# Fitting a minibinder to a Corynebacterium alkylhydroperoxidase

How does a binder grip a helical surface where many side chains are small? This site on a Corynebacterium alkylhydroperoxidase mixes alanines and glycines with larger hydrophobic groups and scattered charges. A partner must match that uneven shape while accommodating the polar groups it covers.

Target sequence: MSIETSKTFQAAMMAADVASRGLSTRERLIVQITASRINGCTYCIDMHTEEAEDEGIDIAPVDAREELIVRFTEMGTRLADGADDAPIDEALSVLGEEDTANLIAAVAVINAWNRVGRLAGGCSSC

The starting binder has 66 residues and two helices: SEKEEEIKEMFEEAFEEAEEMAEEFAEEYAKEYGEEAAEEFLENFKKTMRKSMPKYFKFFLFLFNN

Predicted starting complex, target first:
Amino acid sequence: MSIETSKTFQAAMMAADVASRGLSTRERLIVQITASRINGCTYCIDMHTEEAEDEGIDIAPVDAREELIVRFTEMGTRLADGADDAPIDEALSVLGEEDTANLIAAVAVINAWNRVGRLAGGCSSC
Amino acid sequence: SEKEEEIKEMFEEAFEEAEEMAEEFAEEYAKEYGEEAAEEFLENFKKTMRKSMPKYFKFFLFLFNN
């Protein structure tokens, strides 16, 4: 069973998705797959994993910057779980304000897609 | 199929509306950075949208083809 969200909402989501592409493709995919795994959006996990494969990208973090991106995404996805804001200060220090803002946007947008997929698509954890 | 065609029409309408939003973003961009920069912004924005279109359509099918 699926639930139809408004066409205007879907249009706004696509526009926001494009507007949130300040990170590299690799960094964006790390964010997208990490958040989707936490939120249990199996469709989202599969879609972004396929995208990574098509690009020849292995999203396993390979350095401290990417490990920080993972931790930031985990914190930004689980927000109410912990109130541990340490990744935010660390991101400002390591990435700078502009890249931290890009990371925030990417986290926000994928979390919204995950919710649409879980709530409207009818697949809880496939 | 008839259901898939209906979903395609819904998607095309939503995608067109997203392109209209991009044009509005470019108008705001022009106020700050000028018309030439805004034209480049809009071109790049729409190019990214079109590159992503198959992924957005597949998601529409996932959401509505039940």
């Amino acid at each position: 069973m699926s639930i139809e969200t408004s066409k205007t909402f879907q249009a706004a989501m696509m526009a926001a998705d494009v507007a949130s592409r300040g990170l590299s493709t690799r960094e964006r995919l790390i964010v997208q797959i990490t958040a989707s795994r936490i939120n249990g959006c199996t469709y989202c996990i599969d879609m972004h994993t396929e995208e990574a494969e098509d690009e020849g990208i292995d999203i396993a973090p390979v350095d401290a910057r990417e490990e920080l991106i993972v931790r930031f995404t985990e914190m930004g996805t689980r927000l109410a779980d912990g109130a541990d804001d340490a990744p935010i200060d660390e991101a400002l220090s390591v990435l700078g304000e502009e890249d931290t803002a890009n990371l925030i946007a990417a986290v926000a947008v994928i979390n919204a897609w995950n919710r649409v997929g879980r709530l409207a698509g009818g697949c809880s954890s496939c | 199929s008839e259901k898939e065609e209906e979903i395609k029409e819904m998607f095309e309408e939503a995608f067109e509306e997203a392109e209209e939003m991009a044009e509005e973003f470019a108008e705001e961009y022009a106020k700050e950075y000028g018309e030439e920069a805004a034209e480049e912004f809009l071109e790049n924005f729409k190019k990214t949208m079109r590159k992503s279109m198959p992924k957005y359509f597949k998601f529409f099918l996932f959401l509505f083809n039940n």

All structures and binding changes here are computational predictions, not measurements. Each mutant is built from and compared with the reference, the best design so far.

## F15->V

Q: Binder F15, in helix 1, only grazes target M14. Is F15->V an upgrade over the starting design?

A: No, it is a predicted downgrade. The mutant cannot be placed reliably on the target. Such a light contact explains little, so the ring may also support the binder's own fold.

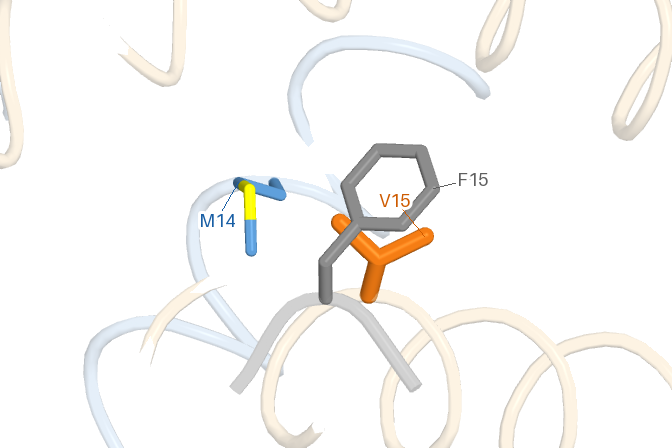
F15->V near target M14, with the old side chain gray, the new one orange and target residues blue. The close-ups each come from a single predicted structure, whose polar contacts are dashed; the description keeps to bonds found in a majority of the models.

## E17->H, M49->Y and F64->T

Q: Binder E17 hydrogen-bonds to target T8 and touches A11. In helix 2, M49 meets target V18 and F64 meets target E4. What do E17->H, M49->Y and F64->T together do to the interaction?

A: They loosen it greatly in the prediction. No dependable binding arrangement emerges, and the loss cannot be assigned to any one mutation.

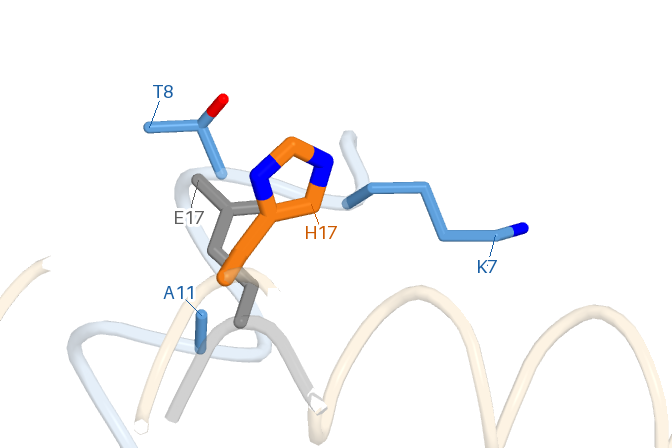
E17->H with target K7, T8 and A11.

## M10->K

Q: Binder M10, in helix 1, rests against target E4. True or false: the M10->K mutant binds less tightly than the reference.

A: False; predicted binding is roughly equal, and M10 stays. Lysine keeps the contact and adds a salt bridge to E4. Water may compete well enough to cancel the benefit of pairing those charges.

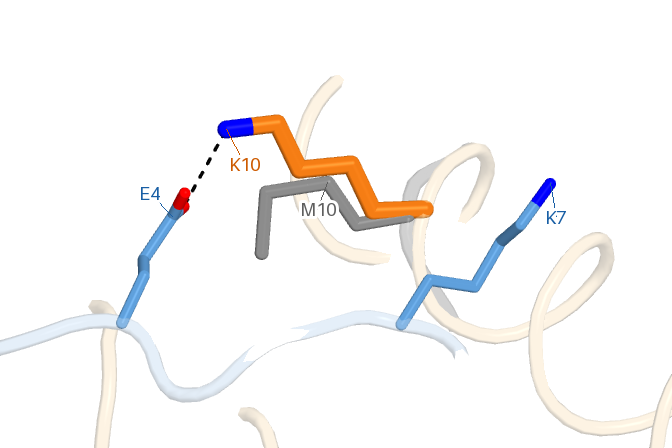
M10->K with target E4 and K7.

## F25->D

Q: Binder F25, in helix 1, covers target A15. Does F25->D make the binder stick better?

A: No, predicted binding worsens, and the mutant's position becomes uncertain. A short, charged aspartate is probably a poor partner for alanine's methyl group.

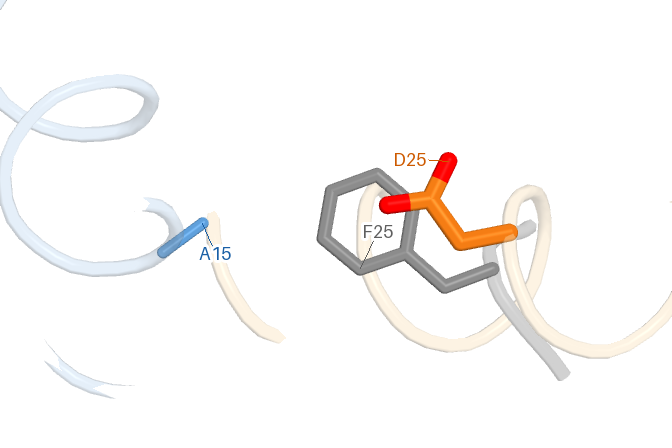
F25->D with target A15.

## F45->L

Q: Binder F45, in helix 2, spans target A15, V18 and A19. How does F45->L affect affinity?

A: Predicted affinity decreases, and no trustworthy complex results. Leucine is still hydrophobic, but probably cannot cover these small side chains as a broad ring does.

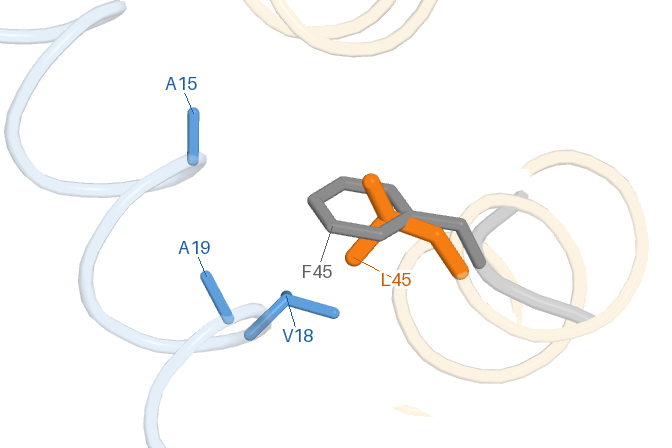
F45->L with target A15, V18 and A19.

## E17->M

Q: Binder E17, in helix 1, lies against target T8 and A11 and hydrogen-bonds to T8. Is E17->M an upgrade?

A: Yes, it is a predicted upgrade and becomes the reference. Methionine still touches T8, without the hydrogen bond or the A11 contact. An uncharged chain may be cheaper to shield from water than a carboxylate, outweighing those losses.

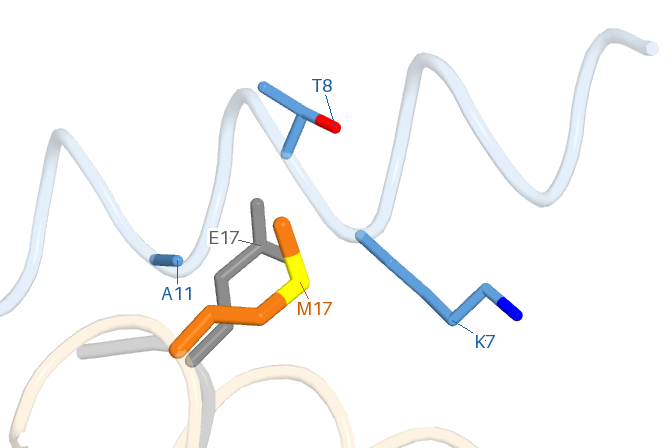
E17->M with target K7, T8 and A11.

## F45->L with M17

Q: In the new reference, binder F45 still covers target A15, V18 and A19. What does F45->L do to the interaction now?

A: It loosens the modelled interaction sharply, again leaving the placement unresolved. Binder M17 apparently cannot compensate for the missing ring.

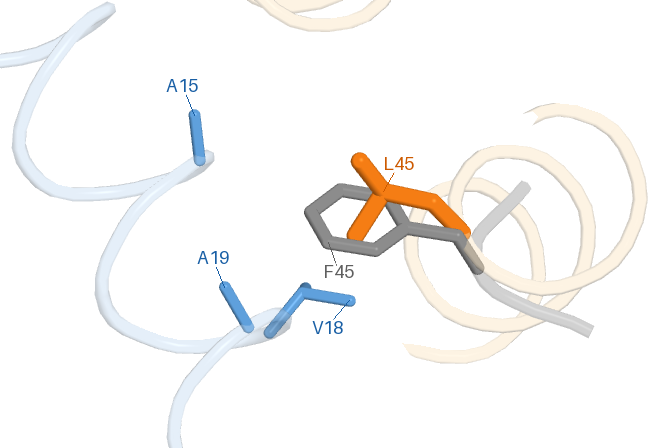
F45->L with target A15, V18 and A19.

## F15->L

Q: Binder F15 brushes target M14. True or false: the F15->L mutant binds less tightly than the reference.

A: True, it is predicted to bind far less tightly, with no reliable fit. Both valine and leucine fall short, suggesting that this position needs the ring's size or shape.

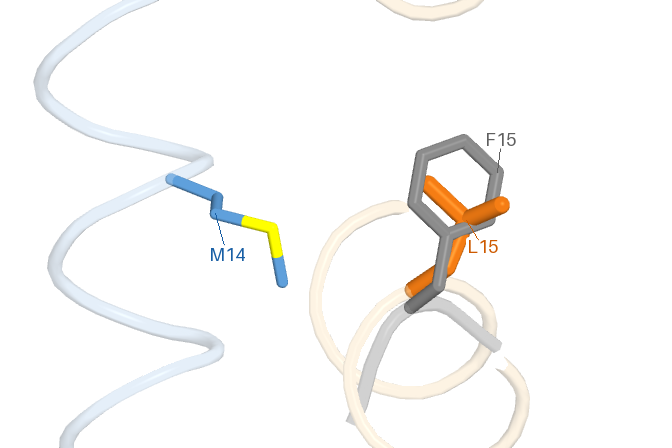
F15->L near target M14.

## F64->I

Q: Binder F64, near the end of helix 2, has no consistent target contact in this reference. Does F64->I help the binder stick?

A: No, predicted binding is worse, despite a new backbone hydrogen bond to target S2. The contacts do not explain the loss, though isoleucine's branching near the backbone may suit the helix poorly.

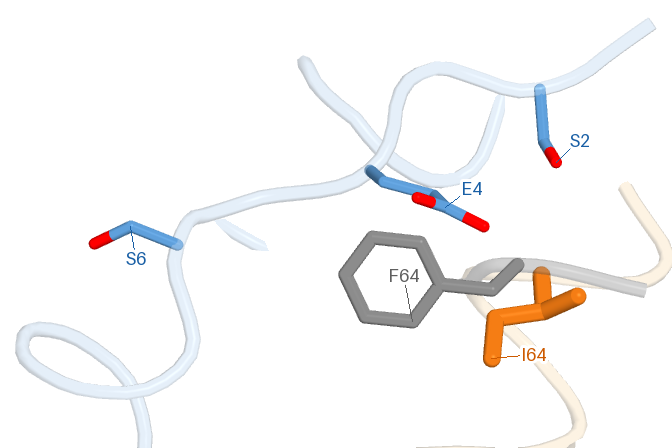
F64->I with target S2, E4 and S6.

## F62->H

Q: Binder F62, in helix 2, lies against target Y43, G117 and G121. What is the effect of F62->H on affinity?

A: Predicted affinity increases, and this mutant becomes the reference. Histidine keeps only the Y43 contact, while binder Y56 gains target W113 and binder F64 gains target I3. The smaller, more polar ring may let the helix settle more favorably.

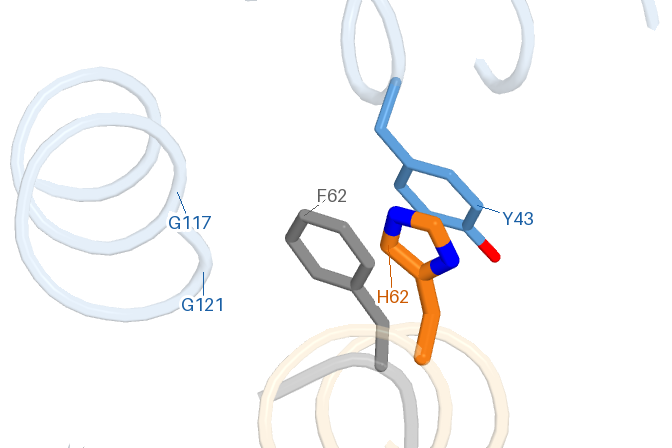
F62->H with target Y43, G117 and G121.

## F45->L with M17 and H62

Q: Binder F45 continues to bridge target A15, V18 and A19. Is F45->L an upgrade on this background?

A: No, it is a large predicted downgrade, and the complex is again poorly defined. A loss on every background tried suggests that this ring is an anchor.

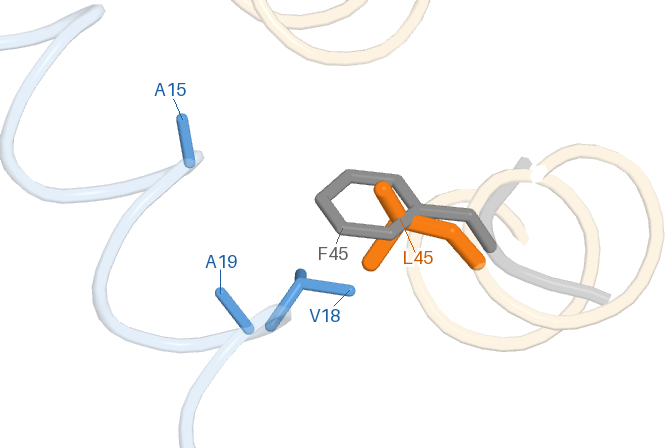
F45->L with target A15, V18 and A19.

## M21->I

Q: Binder M21, in helix 1, touches target A11, A12 and A15. What does M21->I do to the interaction?

A: Nothing notable; the predicted interaction holds, and the reference keeps M21. Isoleucine retains A11 and A15 but misses A12. Binder A18 gains target M14 while binder A14 loses target K7, changes that may roughly balance.

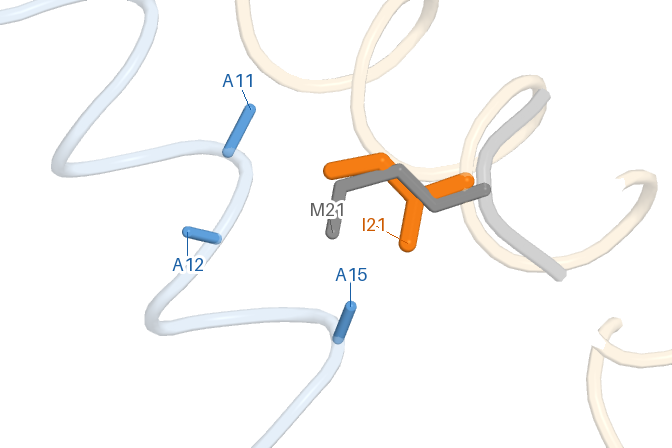
M21->I with target A11, A12 and A15.

## F11->L

Q: Binder F11, in helix 1, presses against target M14. True or false: the F11->L mutant binds less tightly than the reference.

A: True, predicted binding is much weaker, and no clear docking position is found. Aromatic rings pair well with methionine's sulfur, and leucine probably cannot reproduce that fit.

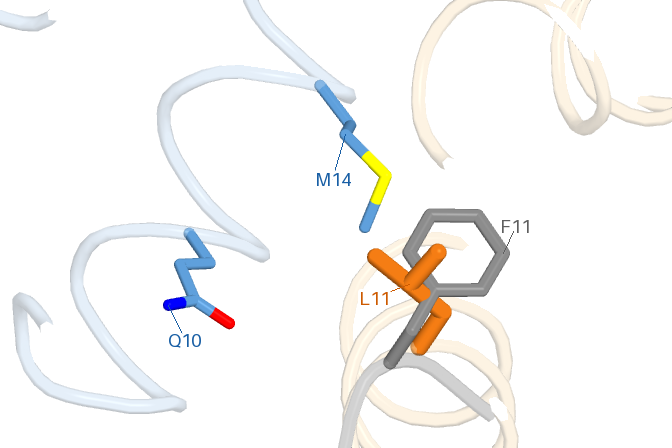
F11->L with target Q10 and M14.

## K58->F

Q: Binder K58, in helix 2, makes a backbone hydrogen bond to target Y43. Does K58->F make the binder stick better?

A: No, it worsens predicted binding. The hydrogen bond survives, but the ring finds no new partner. Lysine's charge may be useful near target E50, although the contacts do not establish this.

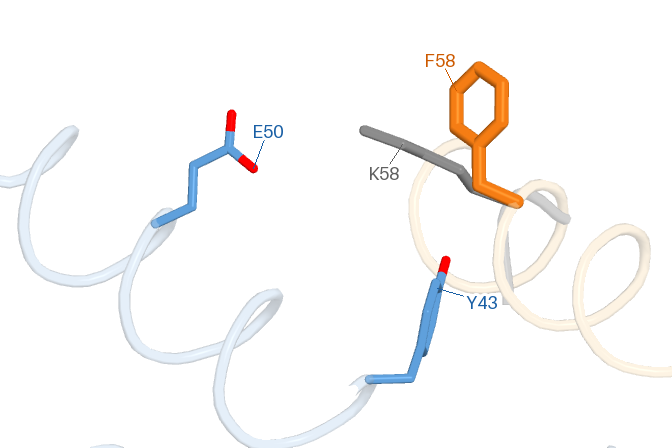
K58->F with target Y43 and E50.

## E13->K

Q: Binder E13, in helix 1, lies alongside target K7 and forms a salt bridge with it. How does E13->K affect affinity?

A: Predicted affinity drops steeply. The new lysine still touches K7, but the salt bridge is gone. Replacing attraction with neighboring positive charges is the likely cause.

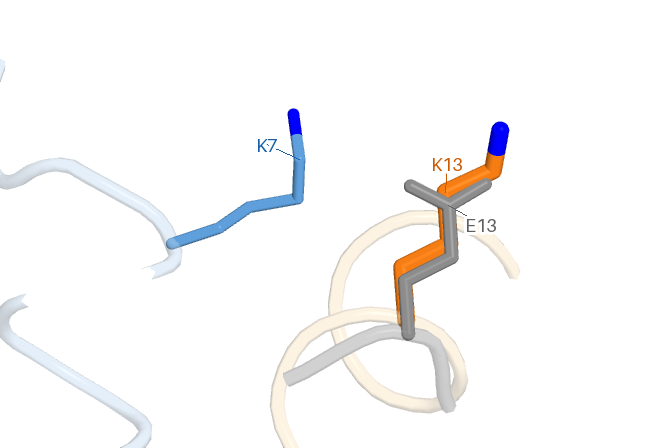
E13->K with target K7.

## M21->I, M49->L and F64->Y

Q: Binder M21 meets target A11, A12 and A15, M49 meets target V18, and F64 now meets target I3, E4 and T5. Is combining M21->I, M49->L and F64->Y an upgrade?

A: Yes, it is a predicted upgrade, and all three enter the reference. Binder I21 keeps A11 and A15, L49 reaches target M14 as well as V18, and Y64 only skims target S2 and E4. Binder L63 loses target V116. M21->I alone is neutral, so the gain may come from the other mutations or from the combination. Leucine's added contact is plausible but unproven as a cause.

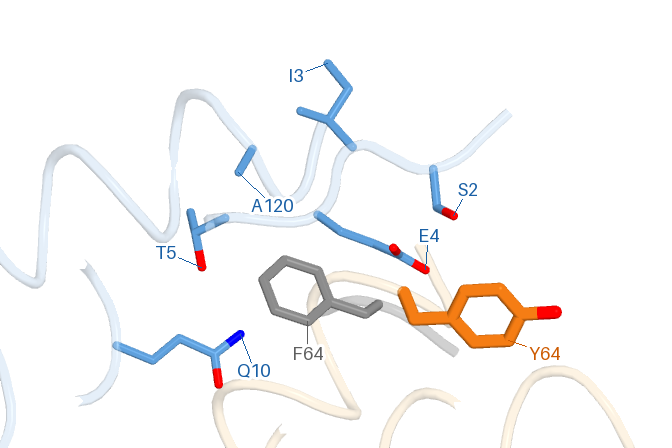
F64->Y with target S2, I3, E4, T5, Q10 and A120.

## I7->M, S52->A and F59->I

Q: Binder I7 has no lasting target contact, S52 hydrogen-bonds to target R21, and F59 nestles among target Y43, W113, V116 and G117. What do I7->M, S52->A and F59->I do to the interaction?

A: They loosen it greatly in the model. Binder M7 reaches target E4 and binder K55 gains target M47, but A52 cannot keep the hydrogen bond and I59 loses V116. Either loss could matter, and this mutant does not separate them.

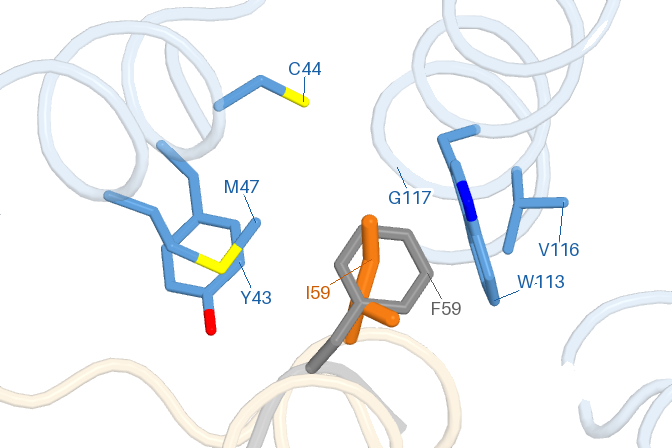
F59->I with target Y43, C44, M47, W113, V116 and G117.

## A22->V

Q: Binder A22, in helix 1, makes no regular contact with the target. True or false: the A22->V mutant binds less tightly than the reference.

A: True, it is predicted to bind much less tightly. Valine also stays off the target, while binder L63 shifts from target A120 to G117. The effect is probably indirect, perhaps from extra bulk disturbing how the binder's helices fit together.

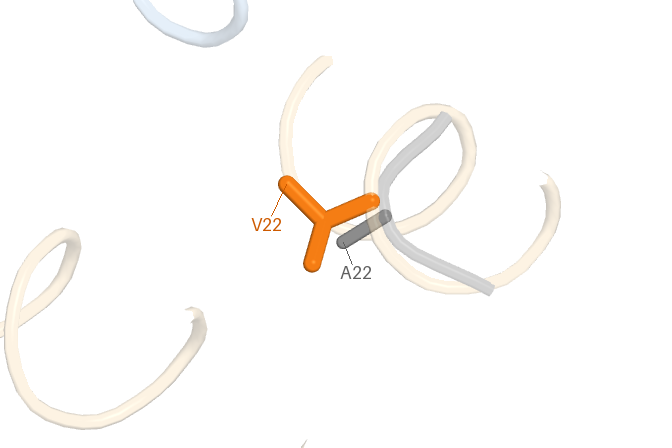
A22->V, with no target residue close enough to be drawn.

## F59->V

Q: Binder F59, in helix 2, contacts target Y43, W113, V116 and G117. Does F59->V make the binder stick better?

A: No, predicted binding becomes far worse. Valine trades all those contacts for target M47. Binder F15 loses target M14, binder F60 loses target W113, and binder K55 approaches the like-charged target R28. A small branched side chain probably leaves this aromatic patch underfilled, unsettling the wider interface.

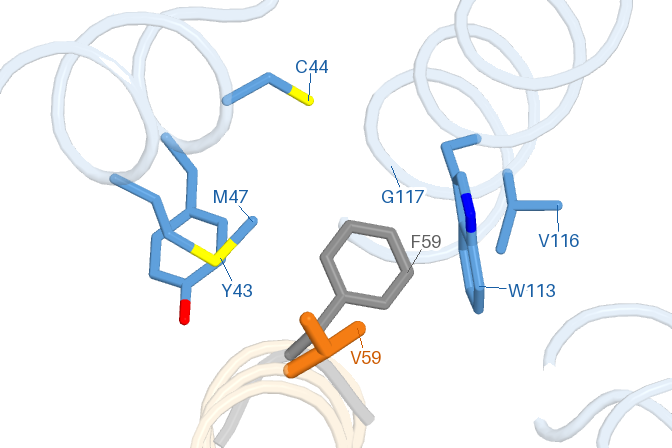
F59->V with target Y43, C44, M47, W113, V116 and G117.

## The resulting design

The best design carries E17->M, M21->I, M49->L, F62->H and F64->Y. It is predicted to bind far better than the start, with a confidently modelled interface.

Final sequence: SEKEEEIKEMFEEAFEMAEEIAEEFAEEYAKEYGEEAAEEFLENFKKTLRKSMPKYFKFFLHLYNN

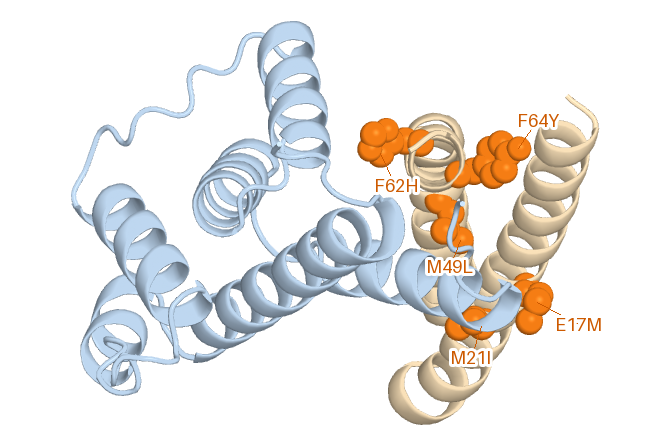
The whole final complex, with the target pale blue, the binder pale orange and side chains that differ from the start as orange spheres.

## What this target wants

The predictions favor aromatic rings at the binder's main hydrophobic contacts: F11 and F15 by target M14, F45 across target A15, V18 and A19, and F59 against target Y43, W113, V116 and G117. Binder position 17 does better with methionine than glutamate beside target T8, and position 62 with histidine than phenylalanine beside target Y43. Position 21 accepts methionine or isoleucine, while L49 and Y64 are supported only in combination with I21.

Among polar contacts, the predictions favor an acidic binder E13 opposite target K7. The final model also pairs binder S52, K55 and Y56 with target R21, E51 and D17 respectively, though none is tested alone.

The modelled losses argue against replacing those aromatic anchors with smaller aliphatic groups, reversing the charge at binder position 13, or introducing aspartate at 25, phenylalanine at 58, isoleucine at 64 or valine at 22.